Biochemist: How does a small protein grip an exposed sheet where aromatic and aliphatic side chains lie among charged ones? Our target is a muconolactone isomerase domain-containing protein from a Chloroflexota bacterium.

Its sequence is: MRFLTTETLKAPPTAEVQALMPAELAKVKELTEQGLVSAFYIAADRSGAWMVWNVDSQAALEELHNTLPLHPYLNSEITVLAEEM

The starting 93-residue minibinder is: SMSLKERIKQKILDFVEVLKAAKKYGIDPENIEGNEPFDVLPEKGEVEDIEEVKELAKEGIEIIKERVPGLSEKVIDNLHEAYEEYVESLKNQ

The predicted pose of the binder on its target:
Amino acid sequence: MRFLTTETLKAPPTAEVQALMPAELAKVKELTEQGLVSAFYIAADRSGAWMVWNVDSQAALEELHNTLPLHPYLNSEITVLAEEM
Amino acid sequence: SMSLKERIKQKILDFVEVLKAAKKYGIDPENIEGNEPFDVLPEKGEVEDIEEVKELAKEGIEIIKERVPGLSEKVIDNLHEAYEEYVESLKNQ
């Protein structure tokens, strides 16, 4: 199944969030290398980010999304994407 | 595993979905950074029909324009520029 997540910060970025950014990017890279994430885009001003996920279910997505270092600091909206060739 | 052409198509379609989502949240597509829609290169020994790969990527611009209405001329120009850079990268394969 394919999902898009829209990620926005709950609050303006703090020093704590900025310090976690390298770990967040490393986790996204790991997920990308595993084929679980196929897209990662971010607004130039860091106001939002978008990821495309390729996973078995929404429950699997939520389990993986919970492993993101920034998870406690993000509002996340999930959109189910149609499968396309 | 996915073929080179399948990976290129997936990158285009993923980019379309990201642009739609960004516009919904009021973010100008001009201000989106990340993986380029045209950055899938052959792995070592994965040299297939390069001209077909170029055509698929070029069609990707038309797919983006068709599926994401209201893109500015600057965004479209940036897509053509990114495509030309991608084509140049393919020549080194």
């Amino acid at each position: 199944m394919r999902f898009l997540t829209t990620e926005t910060l709950k609050a303006p970025p703090t020093a704590e969030v900025q310090a976690l950014m390298p770990a967040e990017l490393a986790k996204v890279k790991e997920l990308t290398e595993q084929g679980l994430v196929s897209a990662f885009y971010i607004a130039a001003d860091r106001s939002g980010a978008w990821m495309v996920w390729n996973v078995d279910s929404q429950a699997a997505l939520e389990e993986l999304h919970n492993t993101l270092p920034l998870h406690p600091y993000l509002n996340s909206e999930i959109t189910v994407l149609a499968e396309e060739m | 595993s996915m073929s080179l052409k399948e990976r290129i198509k997936q990158k285009i379609l993923d980019f379309v979905e990201v642009l739609k989502a960004a516009k919904k949240y009021g973010i100008d597509p001009e201000n989106i950074e990340g993986n380029e829609p045209f950055d899938v290169l052959p792995e070592k020994g994965e040299v297939e029909d390069i001209e077909e790969v170029k055509e698929l990527a070029k069609e990707g611009i038309e797919i983006i324009k068709e599926r994401v209405p209201g893109l500015s001329e600057k965004v479209i120009d940036n897509l053509h520029e990114a495509y030309e850079e991608y084509v140049e990268s393919l020549k080194n394969q």

Structural biologist: It has to cover greasy surface while leaving polar groups with partners or water. Every structure and binding effect we discuss is computed, not measured.

Biochemist: Take histidine in place of binder Gln10, tyrosine in place of Glu33 and phenylalanine in place of Gly34.

Structural biologist: Gln10 and Gly34 only graze the target, while loop residue Glu33 pairs backbones with target Ile42 and forms a salt bridge with its Arg46. The candidate is predicted to be severely damaging. No reliable pose emerges to show why.

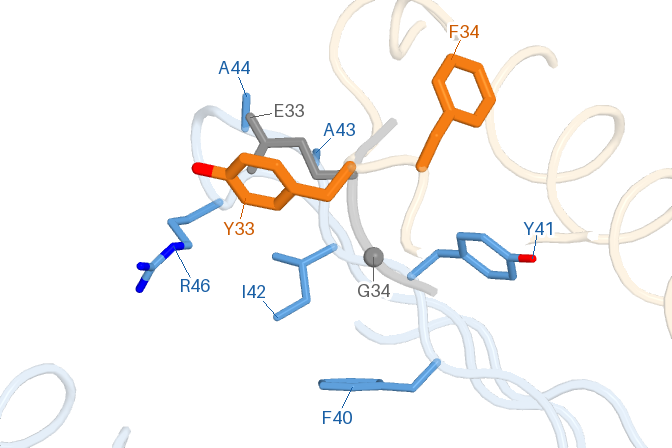
Tyrosine at 33 and phenylalanine at 34 near target Tyr41, Ile42 and Arg46, with old side chains gray, new ones orange and target residues blue. These views use one predicted model apiece and draw its polar contacts as dashes; a bond that most other predictions lack is treated as absent in the text.

Biochemist: And histidine in place of Gln10 alone?

Structural biologist: Gln10, on the first helix, skims target Arg2, Ser38 and Asn54. This is predicted to be damaging. Histidine instead brushes target Glu83, and binder Leu13 switches partners, suggesting a small shift.

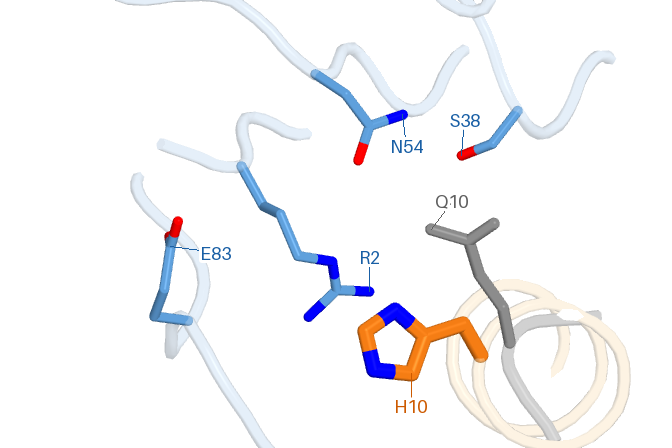
Histidine at 10 with target Arg2, Ser38, Asn54 and Glu83.

Biochemist: What about leucine in place of Glu17, glutamate in place of Ala22 and proline in place of Glu36?

Structural biologist: The originals meet target Leu81, Trp50 and, faintly, Tyr41, respectively. The prediction is severely damaging, with no dependable pose. A charge against the tryptophan may contribute.

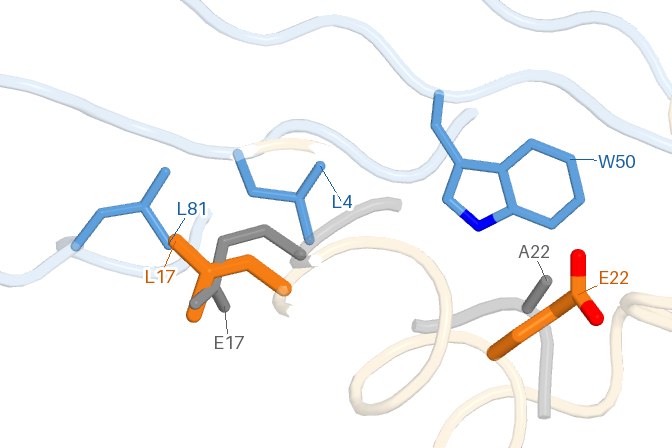
Leucine at 17 and glutamate at 22 with target Leu4, Trp50 and Leu81.

Biochemist: Phenylalanine in place of Ala21, tryptophan in place of Ala22 and leucine in place of Asn31?

Structural biologist: The alanines rest on target Leu4 and Trp50, and Asn31 pairs backbones with target Ala44. This too is predicted to be severely damaging. The placement becomes uncertain, perhaps because the rings cannot fit where methyl groups sit.

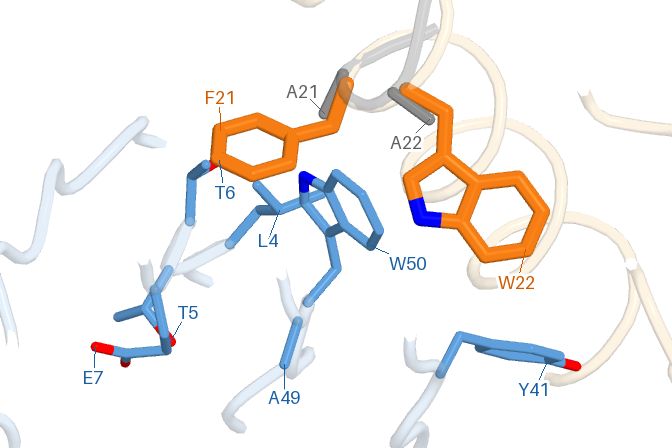
Phenylalanine at 21 and tryptophan at 22, overlaid on the earlier pose, near target Leu4 and Trp50.

Biochemist: Glutamate in place of both Leu13 and Leu41, with alanine in place of Tyr83?

Structural biologist: Only Leu13 has a steady partner, target Glu84. The set is predicted to be advantageous and becomes the baseline. None of the new residues holds the target, so contacts don't explain the gain.

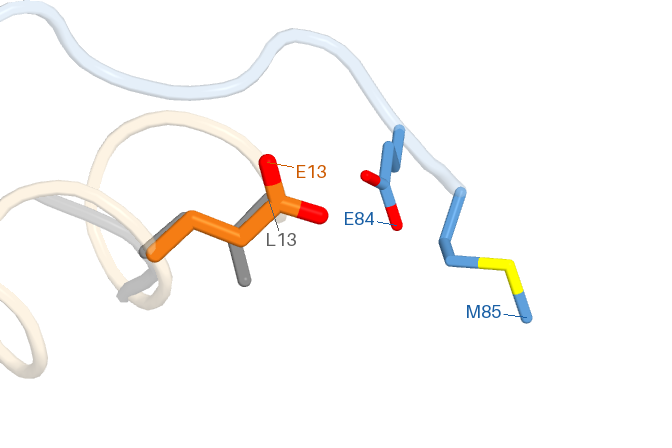
Glutamate at 13 with target Glu84 and Met85.

Biochemist: On that baseline, tryptophan in place of Pro37?

Structural biologist: Pro37 grazes target Tyr41. Replacing it is predicted to be damaging. Tryptophan finds no lasting partner, and binder Lys11 and Asp14 lose hydrogen bonds to target Ser38. Proline's rigidity may help position the loop.

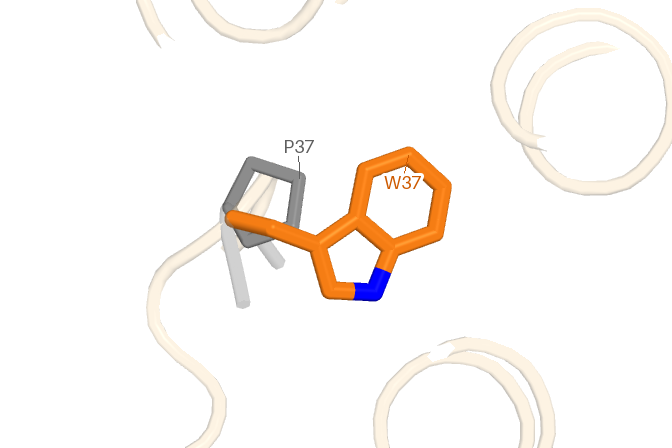
Tryptophan at 37, with the old binder overlaid on the new pose and no target residue close enough to draw.

Biochemist: Glutamine in place of Ala22, phenylalanine in place of Tyr25 and leucine in place of Ile32?

Structural biologist: Ala22 and Tyr25 now share target Trp50, and Ile32 lies against target Tyr41. The combination is predicted to be damaging. Leu32 moves to target Ala43, and the loop loses both backbone pairings, so shape at 32 may matter.

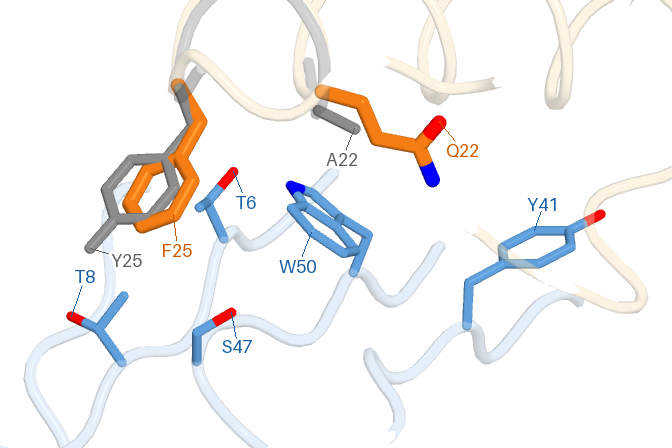
Phenylalanine at 25 and glutamine at 22 near target Thr8 and Trp50.

Biochemist: Glutamate in place of Lys11, glycine in place of Glu33 and isoleucine in place of Leu71?

Structural biologist: Lys11 bonds to the backbone of target Ser38, Glu33 reaches target Ile42, Ala44 and Arg46, and Leu71 has no steady partner. The predicted effect is severely damaging. Only the backbone bond to Ile42 survives, suggesting that the lost side-chain contacts matter.

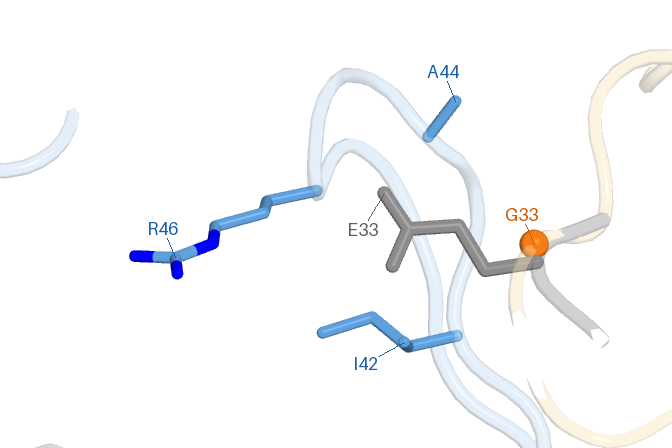
Glycine at 33 with target Ile42, Ala44 and Arg46.

Biochemist: Lysine in place of Tyr25, leucine in place of Ala57 and glutamate in place of Pro69?

Structural biologist: Only Tyr25 engages the target, at Thr8 and Trp50. These mutations are predicted to be tolerated, essentially neutral, and the baseline stays. Lys25 lies on target Thr6 and pairs with its Glu77, plausibly an even trade.

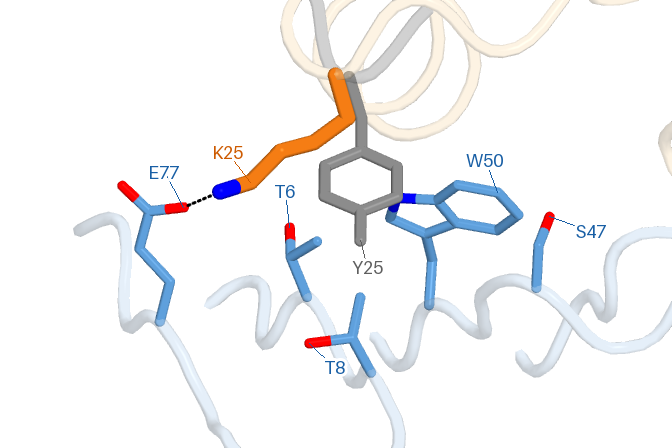
Lysine at 25 among target Thr6, Thr8, Trp50 and Glu77.

Biochemist: Isoleucine in place of Val18, methionine in place of Glu33 and phenylalanine in place of Glu36?

Structural biologist: Val18 nestles against target Tyr41 and Trp50, Glu33 holds target Ile42 and Arg46, and Glu36 makes a backbone hydrogen bond to that tyrosine. Together they are predicted to be severely damaging to replace this way. Ile18 trades target Tyr41 for Leu4, Met33 disengages, and Phe36 merely leans on Tyr41. Crowding and a loosened loop could both contribute.

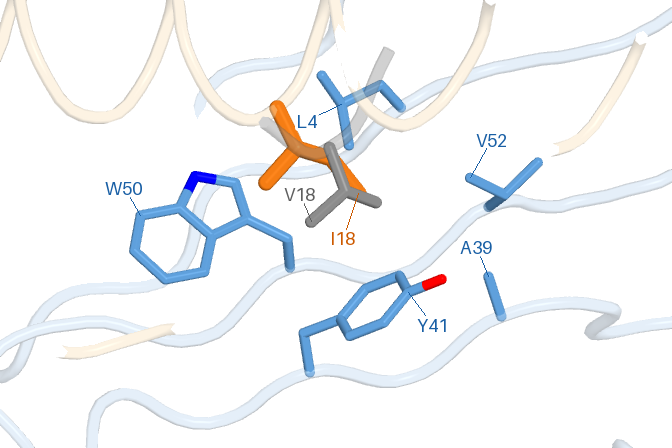
Isoleucine at 18 with target Leu4, Tyr41 and Trp50.

Biochemist: Aspartate in place of Ala22, with valine in place of both Ile32 and Glu33?

Structural biologist: Their partners include target Trp50, Tyr41 and Arg46, respectively. This candidate is predicted to be severely damaging and has no trustworthy pose. Burying an acid while removing a salt bridge could be responsible.

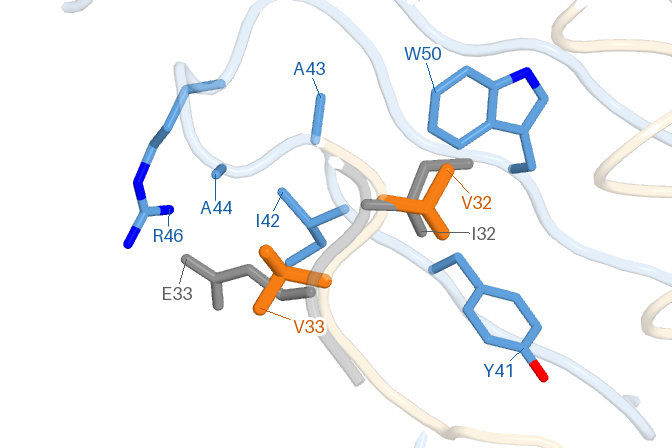
Valines at 32 and 33 near target Tyr41, Arg46 and Trp50.

Biochemist: Just phenylalanine in place of Val18?

Structural biologist: Valine contacts target Tyr41 and Trp50. This single mutation is predicted to be severely damaging. Phenylalanine keeps both, but Asp14 loses target Ser38 and Ala39, and Ala21 leaves target Leu4. The ring probably props the helix off the sheet.

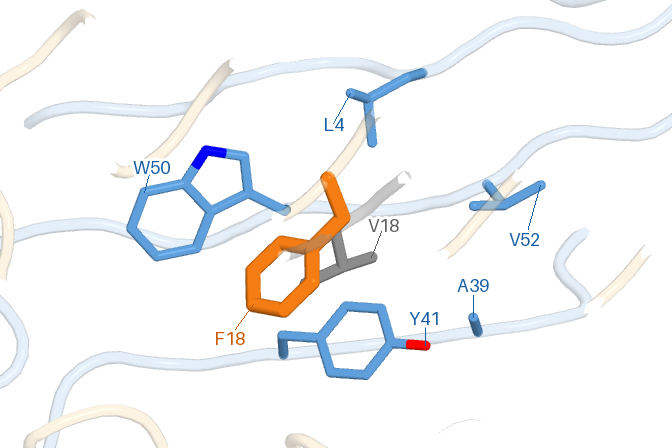
Phenylalanine at 18 with target Leu4, Ala39, Tyr41 and Trp50.

Biochemist: Threonine in place of Ser3, glutamate in place of Lys11 and glycine in place of Glu33?

Structural biologist: Ser3 has no stable contact, while Lys11 and Glu33 hold target Ser38 and Arg46. Again the prediction is severely damaging. Both links vanish, and the repetition implicates the shared pair of mutations without separating them.

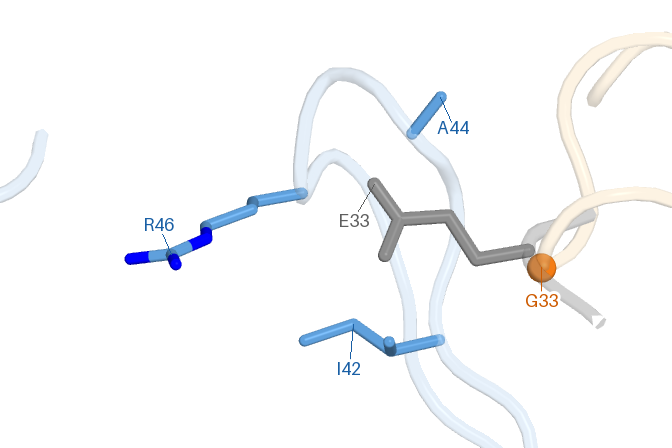
Glycine at 33 beside target Ile42, Ala44 and Arg46.

Biochemist: Glutamine in place of Gly34?

Structural biologist: Gly34 has no steady partner here. Glutamine is predicted to be advantageous and joins the baseline. It only brushes target Tyr41, so contacts explain little, though replacing glycine may restrain the loop.

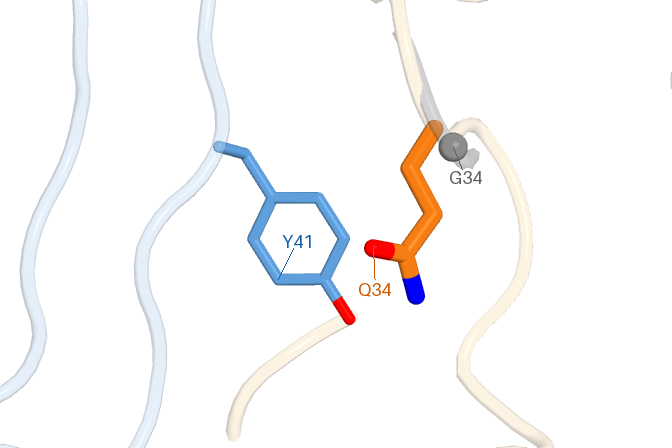
Glutamine at 34 with target Tyr41.

Biochemist: Serine in place of Ala21, glutamate in place of Ala22 and leucine in place of Glu33?

Structural biologist: The alanines cover target Leu4 and Trp50, and Glu33 holds target Ile42 and Arg46. The result is predicted to be severely damaging, without a credible pose. Polar groups on that greasy patch may be costly, as may losing the acid at 33.

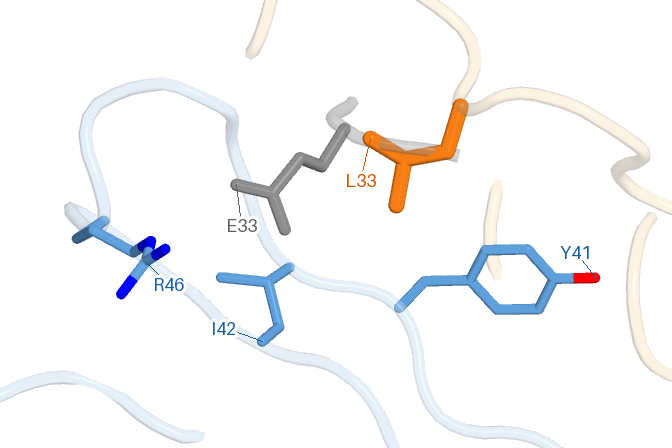
Leucine at 33, overlaid on the earlier pose, with target Tyr41, Ile42 and Arg46.

Biochemist: Lysine in place of both Tyr25 and Glu85, with asparagine in place of Glu36?

Structural biologist: Tyr25 now touches target Thr6 and hydrogen-bonds to its Glu77, Glu36 skims target Tyr41, and Glu85 has no steady contact. Predicted to be advantageous, all three mutations enter the baseline. Lys25 forms a salt bridge with Glu77, and Asn36 makes a backbone hydrogen bond to Tyr41. Lys25 also appears in the neutral candidate, so it cannot take sole credit.

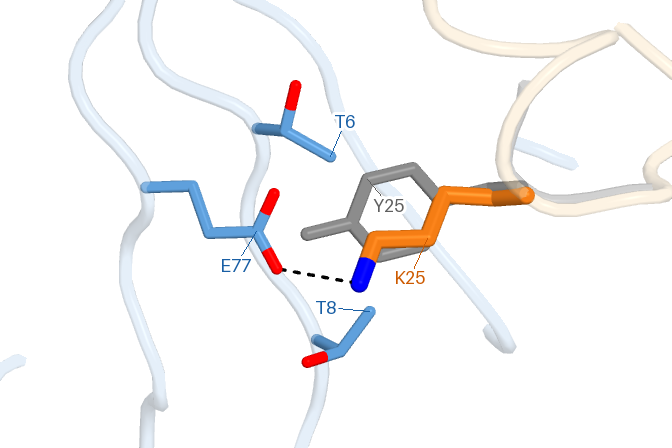
Lysine at 25 with target Thr6, Thr8 and Glu77.

Biochemist: Glutamine in place of Lys11, arginine in place of Glu13 and tyrosine in place of His80?

Structural biologist: Of these, only Lys11 holds the target, at Ser38. The set is predicted to be damaging. Arg13 gains a salt bridge to target Glu84, but positions 11 and 14 both release Ser38, which may outweigh it.

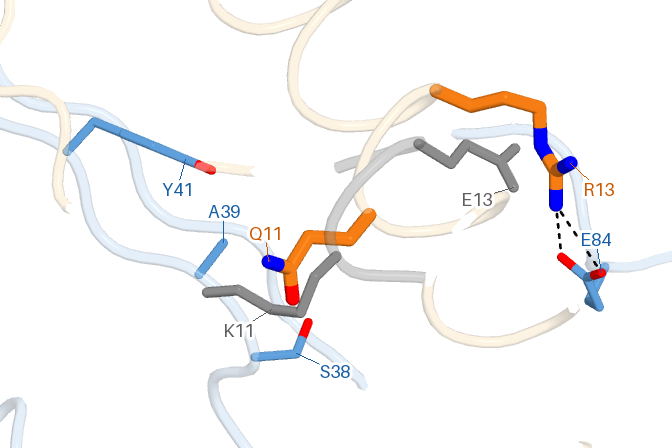
Glutamine at 11 and arginine at 13 with target Ser38, Tyr41 and Glu84.

Biochemist: Tryptophan in place of Gln10, arginine in place of Lys11 and tyrosine in place of Asn36?

Structural biologist: Gln10 makes glancing contacts, while Lys11 and Asn36 bond to target Ser38 and Tyr41. This is predicted to be severely damaging. Trp10 spreads over target Arg2 and residues 82 to 84, and Arg11 keeps its bond. However, Tyr36 loses its bond and binder Asp14 and Ala21 shed contacts, so bulk may unseat the helix.

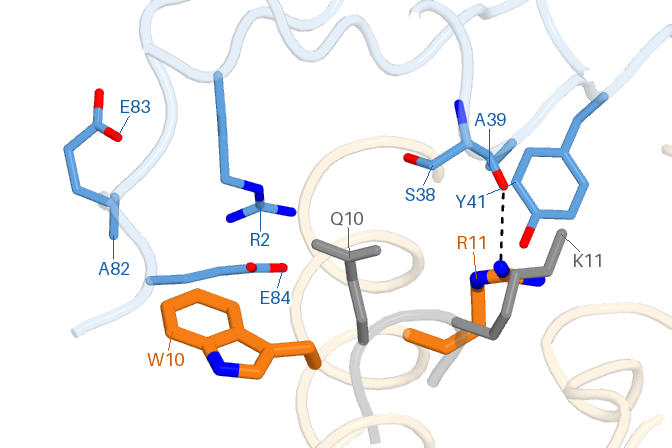
Tryptophan at 10 and arginine at 11 near target Arg2, Ser38 and Glu83.

Biochemist: Phenylalanine in place of both Glu13 and Glu33, with leucine in place of Asn36?

Structural biologist: Glu13 has no steady partner, whereas Glu33 and Asn36 make backbone bonds to target Ile42 and Tyr41. The candidate is predicted to be damaging. Both bonds disappear and neither phenylalanine settles on the target, suggesting a displaced loop.

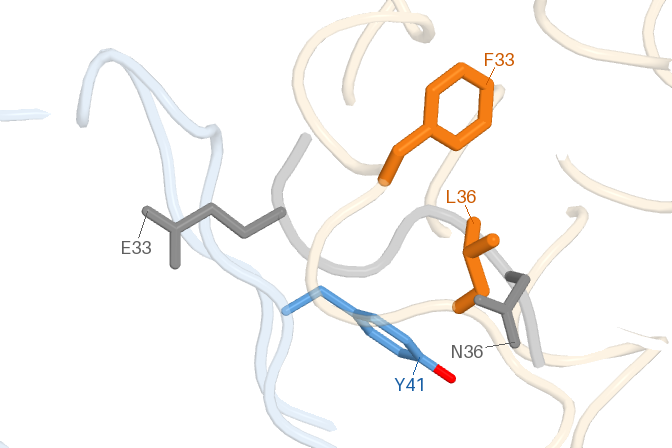
Phenylalanine at 33 and leucine at 36 with target Tyr41, the old binder overlaid on the new pose.

Biochemist: Which design comes out best?

Structural biologist: The one carrying Glu13, Lys25, Gln34, Asn36, Glu41, Ala83 and Lys85, together predicted to be strongly advantageous over the start.

Its sequence is: SMSLKERIKQKIEDFVEVLKAAKKKGIDPENIEQNNPFDVEPEKGEVEDIEEVKELAKEGIEIIKERVPGLSEKVIDNLHEAAEKYVESLKNQ

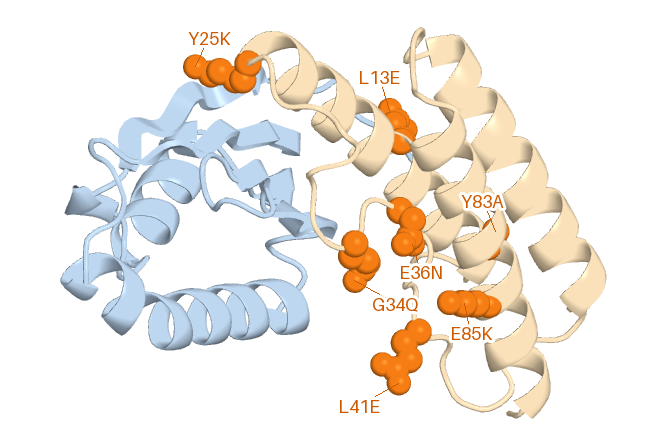
The final complex, with the target pale blue, the binder pale orange and side chains that differ from the start as orange spheres.

Biochemist: So what does this target want from a binder?

Structural biologist: The predictions favor a helix lying close against the sheet, with compact Val18, Ala21 and Ala22 over target Tyr41, Leu4 and Trp50, and Phe15, Ile27 and Ile32 around the two rings. Polar anchors flank that patch: Lys11 to target Ser38, Asp14 to target Arg2 and Ser38, and lysine or tyrosine at 25 to target Glu77.

They also favor a loop whose backbone at 31 and 33 pairs with target Ala44 and Ile42, with glutamate at 33, glutamine at 34 and proline at 37. They disfavor a large ring at 18 and histidine at 10. Less certainly, because the mutations come in groups, they disfavor bulk or charge at 21 and 22, and new peripheral contacts gained at the expense of the Asp14 anchor.